Scientist: Which surface of the target does this binder cover?

Colleague: A patch of beta strands and neighbouring loops on a head-tail adaptor protein from an Omnitrophica bacterium. The binder is a nanobody. All structures and binding outcomes here are model predictions, and experiments could show something different.

Scientist: The target is: MAVQELLMDIGSLRHQVRLETPTTTADGEGGYTTTWALLGVVYAAIEPATQRSLERLVANAVSSDASHVVTVRYLDGVTTKTRVLFLGRVLNVVGIQNVEERNEILRLACTEQVS

The starting nanobody is: QVQLQESGGGLVQPGGSLRLSCAASGDVRSILLMGWYRQSPGKQRELVATIFSSGAKDHVYSVKGRFTISRENAKNAWYLQMNSLKPEDTGVYYCHAHTSRNQNSWGQGTQVTVSS

The two are predicted to dock like this:
């Protein structure tokens, strides 16, 4: 399946999301605070994770607690410290695939943060 | 290429309300995300609320239910309605726009002070 066909499935990129990268800063009292910087805004497909969908996304798909796979157009700077935010939900990235290493599409294995 | 101007800050008592406004000019059609950040004394600037070009909204937990972001596309403006204000909401509030070219624009900031 061509990269474009896999990633541009009609209707699959329906959510605007923001991606954020953390910065940790000493608080002056021996602890740290985390602030989140905007990495970018993209359209995303957000799907429940399955064992098959987690292959190539995490080092050990069997041990992963990833709940979702998020597919986005390539955005530089996405790491396993990145979080995806949409509709009041926070999805923490735990695995990344740069599809065919072409810098066109990223697939992100995510765990949902409950507050 | 997007210019932003805030207004509406001021001094208010705890429990009070303020409405902040942000007006955008320049390449306003490129804006994908509109928002508000704040910076309290001695702290880093933090996100308060955003609204996407799709209309979807998000708020940080500490202000959820008290602050409401809205937009008025005909005027290229967005607003932060702040209710039930607390002293910890004191700070400089900045409007923010993120564009389709991955550029960020910031206003000059408006002071909000919550004190009795």
């Amino acid at each position: 399946m061509a990269v474009q066909e896999l990633l541009m499935d009609i209707g699959s990129l329906r959510h605007q999301v923001r991606l954020e990268t953390p910065t940790t800063t000493a608080d002056g009292e021996g602890g740290y605070t985390t602030t989140w910087a905007l990495l970018g805004v993209v359209y995303a497909a957000i799907e429940p994770a399955t064992q098959r969908s987690l292959e190539r996304l995490v080092a050990n798909a069997v041990s992963s607690d990833a709940s979702h796979v998020v597919t986005v157009r390539y955005l530089d700077g996405v790491t396993t410290k990145t979080r995806v935010l949409f509709l009041g939900r926070v999805l923490n990235v735990v695995g990344i695939q740069n599809v065919e290493e072409r810098n066109e599409i990223l697939r992100l294995a995510c765990t949902e943060q409950v507050s | 290429q997007v210019q932003l101007q805030e207004s509406g800050g001021g001094l208010v008592q705890p429990g009070g309300s303020l409405r902040l406004s942000c007006a955008a000019s320049g390449d306003v059609r490129s804006i994908l995300l509109m928002g508000w950040y704040r910076q309290s004394p001695g702290k880093q600037r933090e996100l308060v609320a955003t609204i996407f070009s799709s209309g979807a909204k998000d708020h940080v937990y500490s202000v959820k239910g008290r602050f409401t972001i809205s937009r008025e596309n005909a005027k290229n403006a967005w607003y932060l309605q702040m209710n039930s204000l607390k002293p910890e909401d004191t700070g400089v509030y900045y409007c923010h726009a993120h564009t389709s070219r991955n550029q960020n624009s910031w206003g000059q900031g408006t002071q909000v002070t919550v004190s009795s």

Numbering runs sequentially along each chain, with no antibody scheme. Where do they meet?

Colleague: In the binder's CDR2, T50 hydrogen-bonds to target R18, and D58 forms a salt bridge with it. Binder S53 and S54 hydrogen-bond to target Q16, while F52 lies across target Q16, V17, R18 and V41. Binder L33 in CDR1 rests on target V41, H98 in CDR3 on L38 and V41, and framework Q44 on T35. This is our first working design.

Scientist: With S53D, D58S and N104D together, does binding go down?

Colleague: Yes, it is predicted to fall sharply, and no reliable pose emerges. Serine at binder 58 cannot keep the salt bridge to target R18, which may matter. But the partner of target Q16 at 53 changes too, as does CDR3's N104, which grazes target L38, so no single replacement can be blamed.

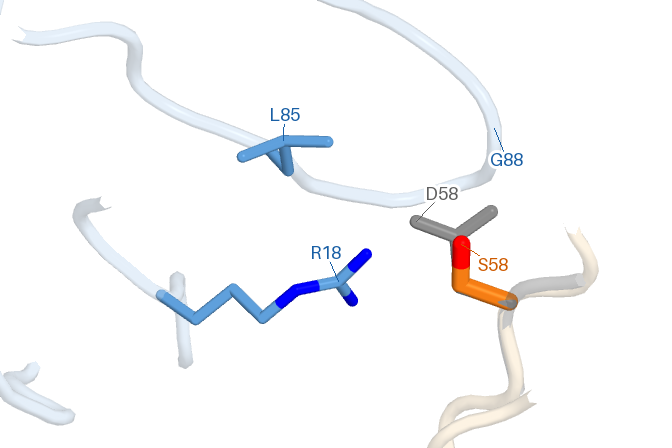
D58S laid onto the earlier pose near target R18, L85 and G88, with the old side chain gray, the new one orange and target residues blue. The close-ups each come from a single predicted structure, whose polar contacts are dashed; the text goes by what most predictions agree on, which may be fewer bonds.

Scientist: Would skipping L32Y, H96V and N102K mean missing a better binder?

Colleague: No, predicted binding declines steeply. All start at the fringe: binder L32 brushes target Q16 and V41, H96 brushes L38, and N102 brushes L39 and G40. The design has no dependable pose, and such faint contacts don't explain why.

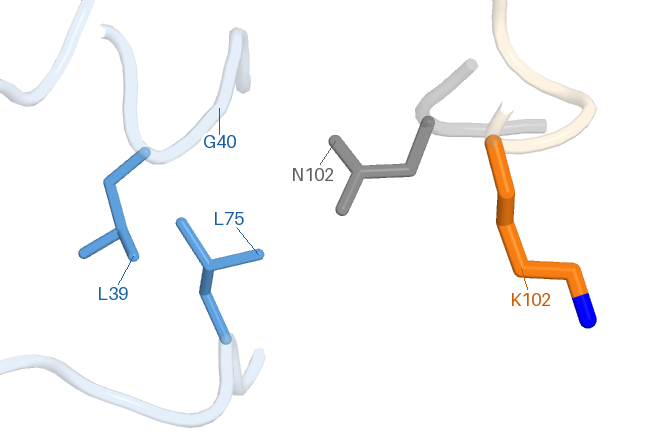
N102K laid onto the earlier pose near target L39, G40 and L75.

Scientist: In which direction do S53H, D58W and N102M push binding?

Colleague: Far downward in the prediction, with no settled placement. Bulky rings replace the small binder residues that engage target Q16 and R18, and the charge at 58 disappears. Crowding or lost polar pairing could be responsible, though methionine at 102 may contribute.

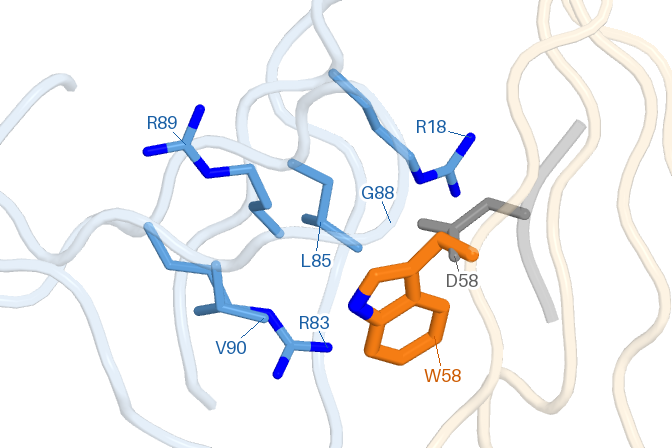
D58W with target R18, R83, L85, G88, R89 and V90.

Scientist: How would H98F with N104D change the interaction?

Colleague: It is expected to weaken it greatly. Binder H98 sits on target L38 and V41, with N104 at the edge of L38. Phenylalanine looks chemically suited to those nonpolar residues, yet the pair yields no trustworthy pose, and the old contacts offer no clear reason.

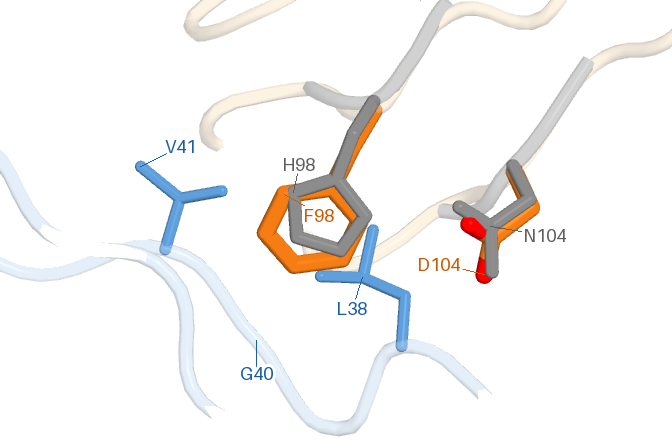
H98F and N104D laid onto the earlier pose near target L38, G40 and V41.

Scientist: Could H98F, N102R and N104D cost the binder some grip?

Colleague: No, the modelled grip tightens, and this becomes the working design. Binder F98 covers target G40 as well as L38 and V41, R102 skims L39 and L75, and D104 has no lasting contact. Elsewhere, binder L33 reaches target L38, while framework Y37 hydrogen-bonds to R18 and L47 leans against it. Only N102R separates this from the previous design, so arginine makes the difference in this combination, although its light contacts don't show how.

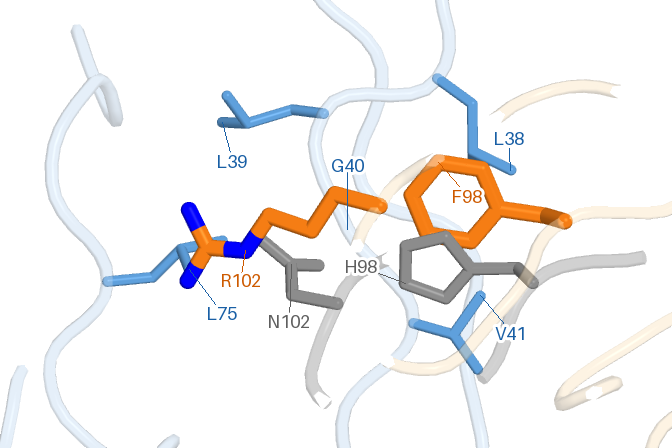
H98F and N102R with target L38, L39, G40, V41 and L75.

Scientist: Is D58Q worth making?

Colleague: Probably not; a large fall in binding is predicted, without a credible pose. In the working design, binder D58 now hydrogen-bonds to the backbone of target L87 and G88 and rests against L87. Glutamine is longer and neutral, so I infer that this loop suits aspartate's short reach, its charge, or both.

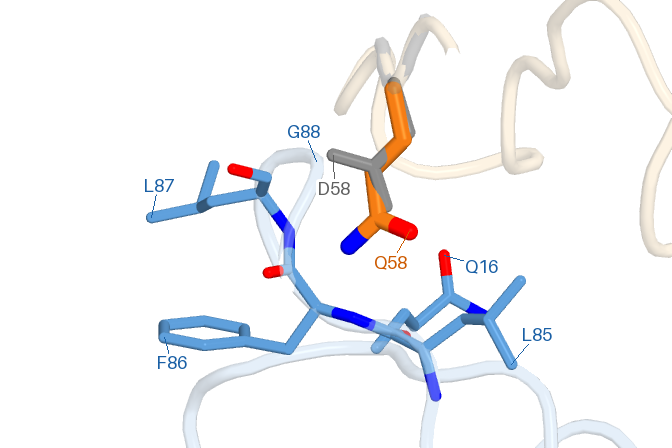
D58Q laid onto the earlier pose near target Q16, L85, F86, L87 and G88.

Scientist: After L33T and T50V, does binding drop?

Colleague: Yes, heavily in the prediction, leaving the pose uncertain. Binder L33 spans target R18, L38 and V41, and threonine offers less nonpolar surface. Binder T50 touches R18 and hydrogen-bonds to it, whereas valine has a similar shape but no hydroxyl. Either loss could account for it.

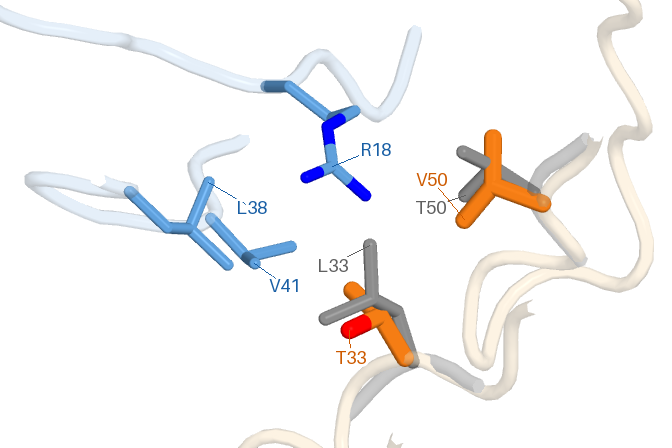
L33T and T50V laid onto the earlier pose near target R18, L38 and V41.

Scientist: Would leaving out S53D with S100R mean passing up a better binder?

Colleague: Yes, it is predicted to bind better, and both replacements join the working design. Binder S53 had slipped to a glancing contact with target Q16, and D53 makes a hydrogen bond there, as suits a carboxylate facing an amide. Position 100 in CDR3 has no persistent contact before or after. The new bond is a plausible explanation, but the effects aren't separated.

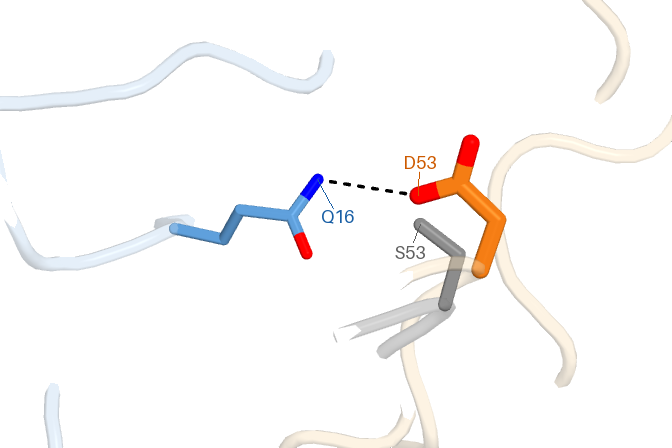
S53D with target Q16.

Scientist: Which way do D53S and S54R move binding?

Colleague: Steeply downward, as computed, and no convincing pose remains. Binder D53 and S54 both hydrogen-bond to target Q16. Serine at 53 was tolerated earlier, which casts suspicion on the long, charged arginine at 54, though it isn't tested alone.

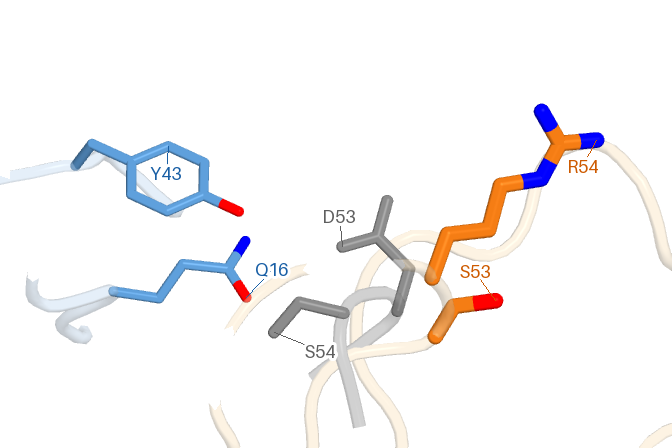
S54R and D53S laid onto the earlier pose near target Q16 and Y43.

Scientist: What would M34I do to the interaction?

Colleague: It is predicted to strengthen it, so I34 enters the working design. Neither side chain at this CDR1 position holds a contact with the target. Binder T50 and F52 actually lose their packing against target R18, though T50 keeps its hydrogen bond. The contacts don't explain the gain; isoleucine may support the binder's own fold differently.

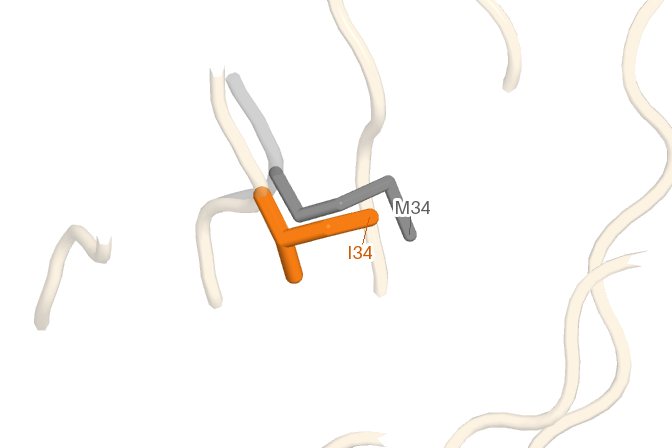
M34I, with no target residue close enough to be drawn.

Scientist: Could L33M with D58L loosen the grip?

Colleague: Yes, the modelled grip loosens greatly. Binder M33 keeps leucine's contacts with target R18, L38 and V41. L58 rests on target L85 but gives up the backbone hydrogen bonds to L87 and G88. Binder L32 leaves target V41, while Q44 gains packing on T35, and T50 and F52 on R18. The added packing apparently cannot compensate, and I suspect the lost hydrogen bonds, without being able to clear M33.

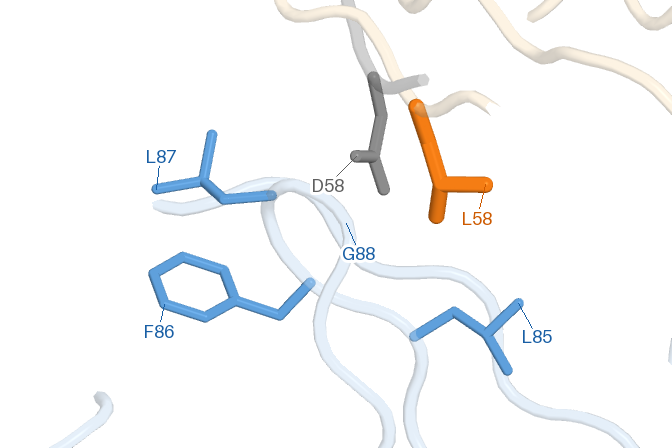
D58L with target L85, F86, L87 and G88.

Scientist: Is T50P worthwhile?

Colleague: Probably not; predicted binding falls a long way, and the binder finds no reliable placement. Proline removes the hydroxyl that lets binder T50 hydrogen-bond to target R18. It also restricts the backbone, which could distort the start of CDR2.

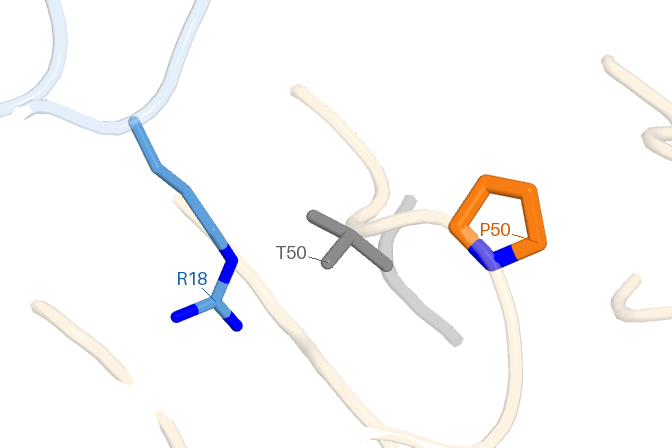
T50P laid onto the earlier pose near target R18.

Scientist: Does binding go down with S54T?

Colleague: Yes, the predicted drop is large. Binder T54 keeps serine's hydrogen bond to target Q16 and adds packing against it, so the contacts don't account for the result. Perhaps this spot disfavors anything bigger than serine, which would also fit the design with arginine there.

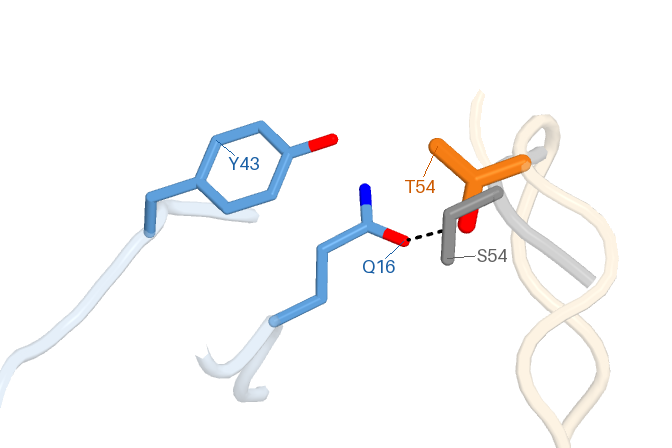
S54T with target Q16 and Y43.

Scientist: If I pass over T50E, am I missing a better binder?

Colleague: No, it is expected to bind far worse. Binder E50 turns the hydrogen bond with target R18 into a salt bridge, but binder L33 loses its packing on R18. The longer, charged side chain may disturb how that arginine is held. Together with the valine and proline designs, this suggests that position 50 suits a small hydroxyl-bearing residue.

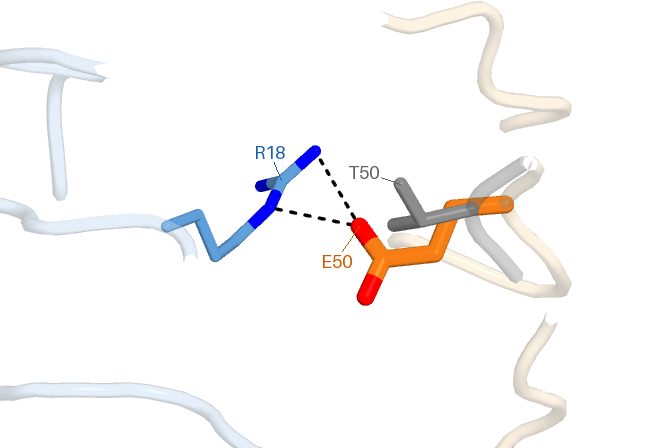
T50E with target R18.

Scientist: In which direction does R102T push binding?

Colleague: Sharply downward in the prediction, with no dependable pose. Binder R102 only grazes target L39 and L75, so direct contact explains little. Still, this agrees with the earlier gain from N102R: arginine's length or charge seems to matter in this CDR3.

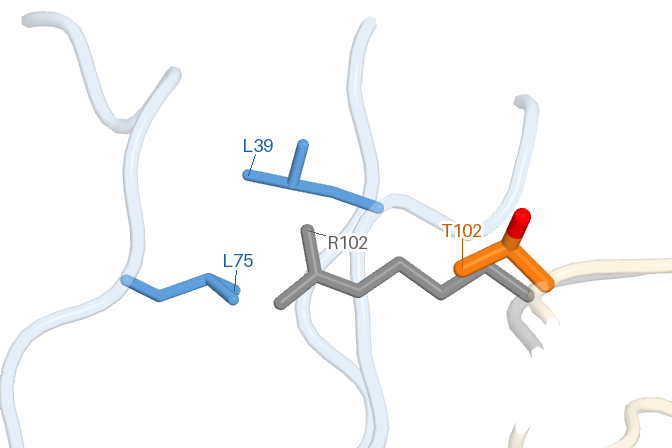
R102T laid onto the earlier pose near target L39 and L75.

Scientist: How would L32D, L33F and G35R affect the interaction?

Colleague: They are predicted to weaken it severely, leaving the pose unresolved. In CDR1, aspartate replaces the leucine on target V41, and a rigid ring replaces the leucine fitted among R18, L38 and V41. Binder G35, just within reach of target R18, becomes a bulky residue of like charge. Any of these could be harmful.

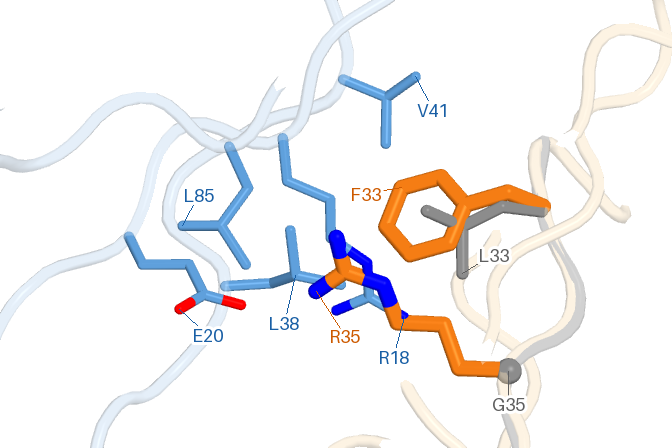
L33F and G35R laid onto the earlier pose near target R18, E20, L38, V41 and L85.

Scientist: Could D53I cost some grip?

Colleague: Yes, the modelled grip loosens, though less than in the other losses. Binder D53 hydrogen-bonds to target Q16, whereas the nonpolar isoleucine merely brushes it. That supports a useful role for the polar contact.

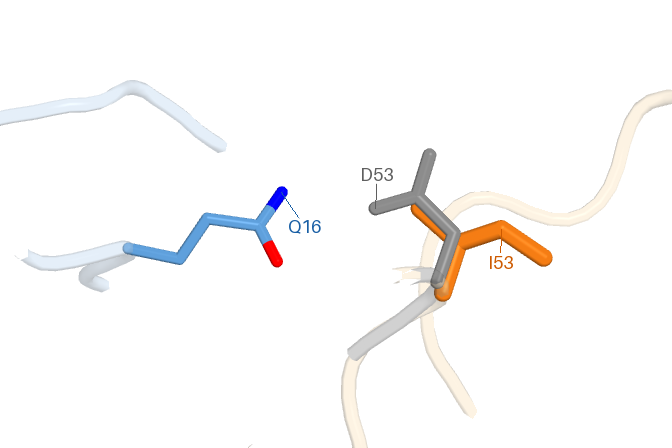
D53I with target Q16.

Scientist: Which design is best overall?

Colleague: The one carrying M34I, S53D, H98F, S100R, N102R and N104D. It is predicted to bind far better than the start, with a confidently modelled interface.

Its sequence is: QVQLQESGGGLVQPGGSLRLSCAASGDVRSILLIGWYRQSPGKQRELVATIFDSGAKDHVYSVKGRFTISRENAKNAWYLQMNSLKPEDTGVYYCHAFTRRRQDSWGQGTQVTVSS

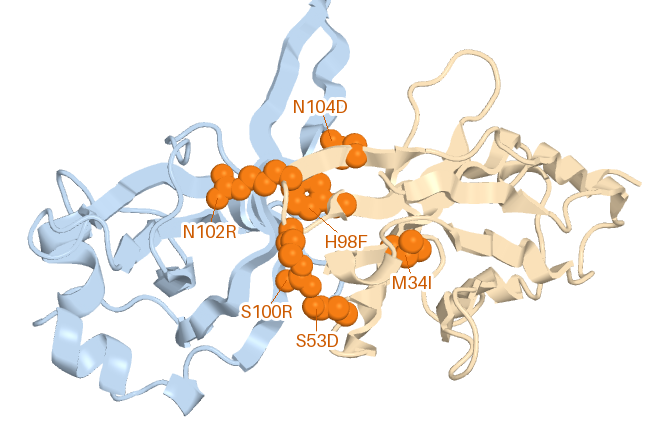
The final complex, with the target pale blue, the binder pale orange and the side chains that differ from the start as orange spheres.

Scientist: So what does this target want from a binder?

Colleague: The predictions favor nonpolar cover for target L38, G40 and V41, supplied by binder L32, L33 and F98, with F52 spanning target Q16, V17 and V41. Target R18 is held by hydrogen bonds from binder Y37 and T50 and packing from L33 and L47, while binder Q44 rests on target T33. Short polar side chains are favored in CDR2: threonine at 50, aspartate at 53 and serine at 54 for target Q16, and aspartate at 58 for the backbone of target L87 and G88. Binder I34 and R102 are also favored, despite little or no contact.

The predictions argue against enlarging binder 50 or 54, putting proline at 50, making 53 nonpolar, replacing D58 or shortening R102 to threonine. They also caution against trusting an added contact: both a new salt bridge and extra packing appear in designs expected to bind far worse.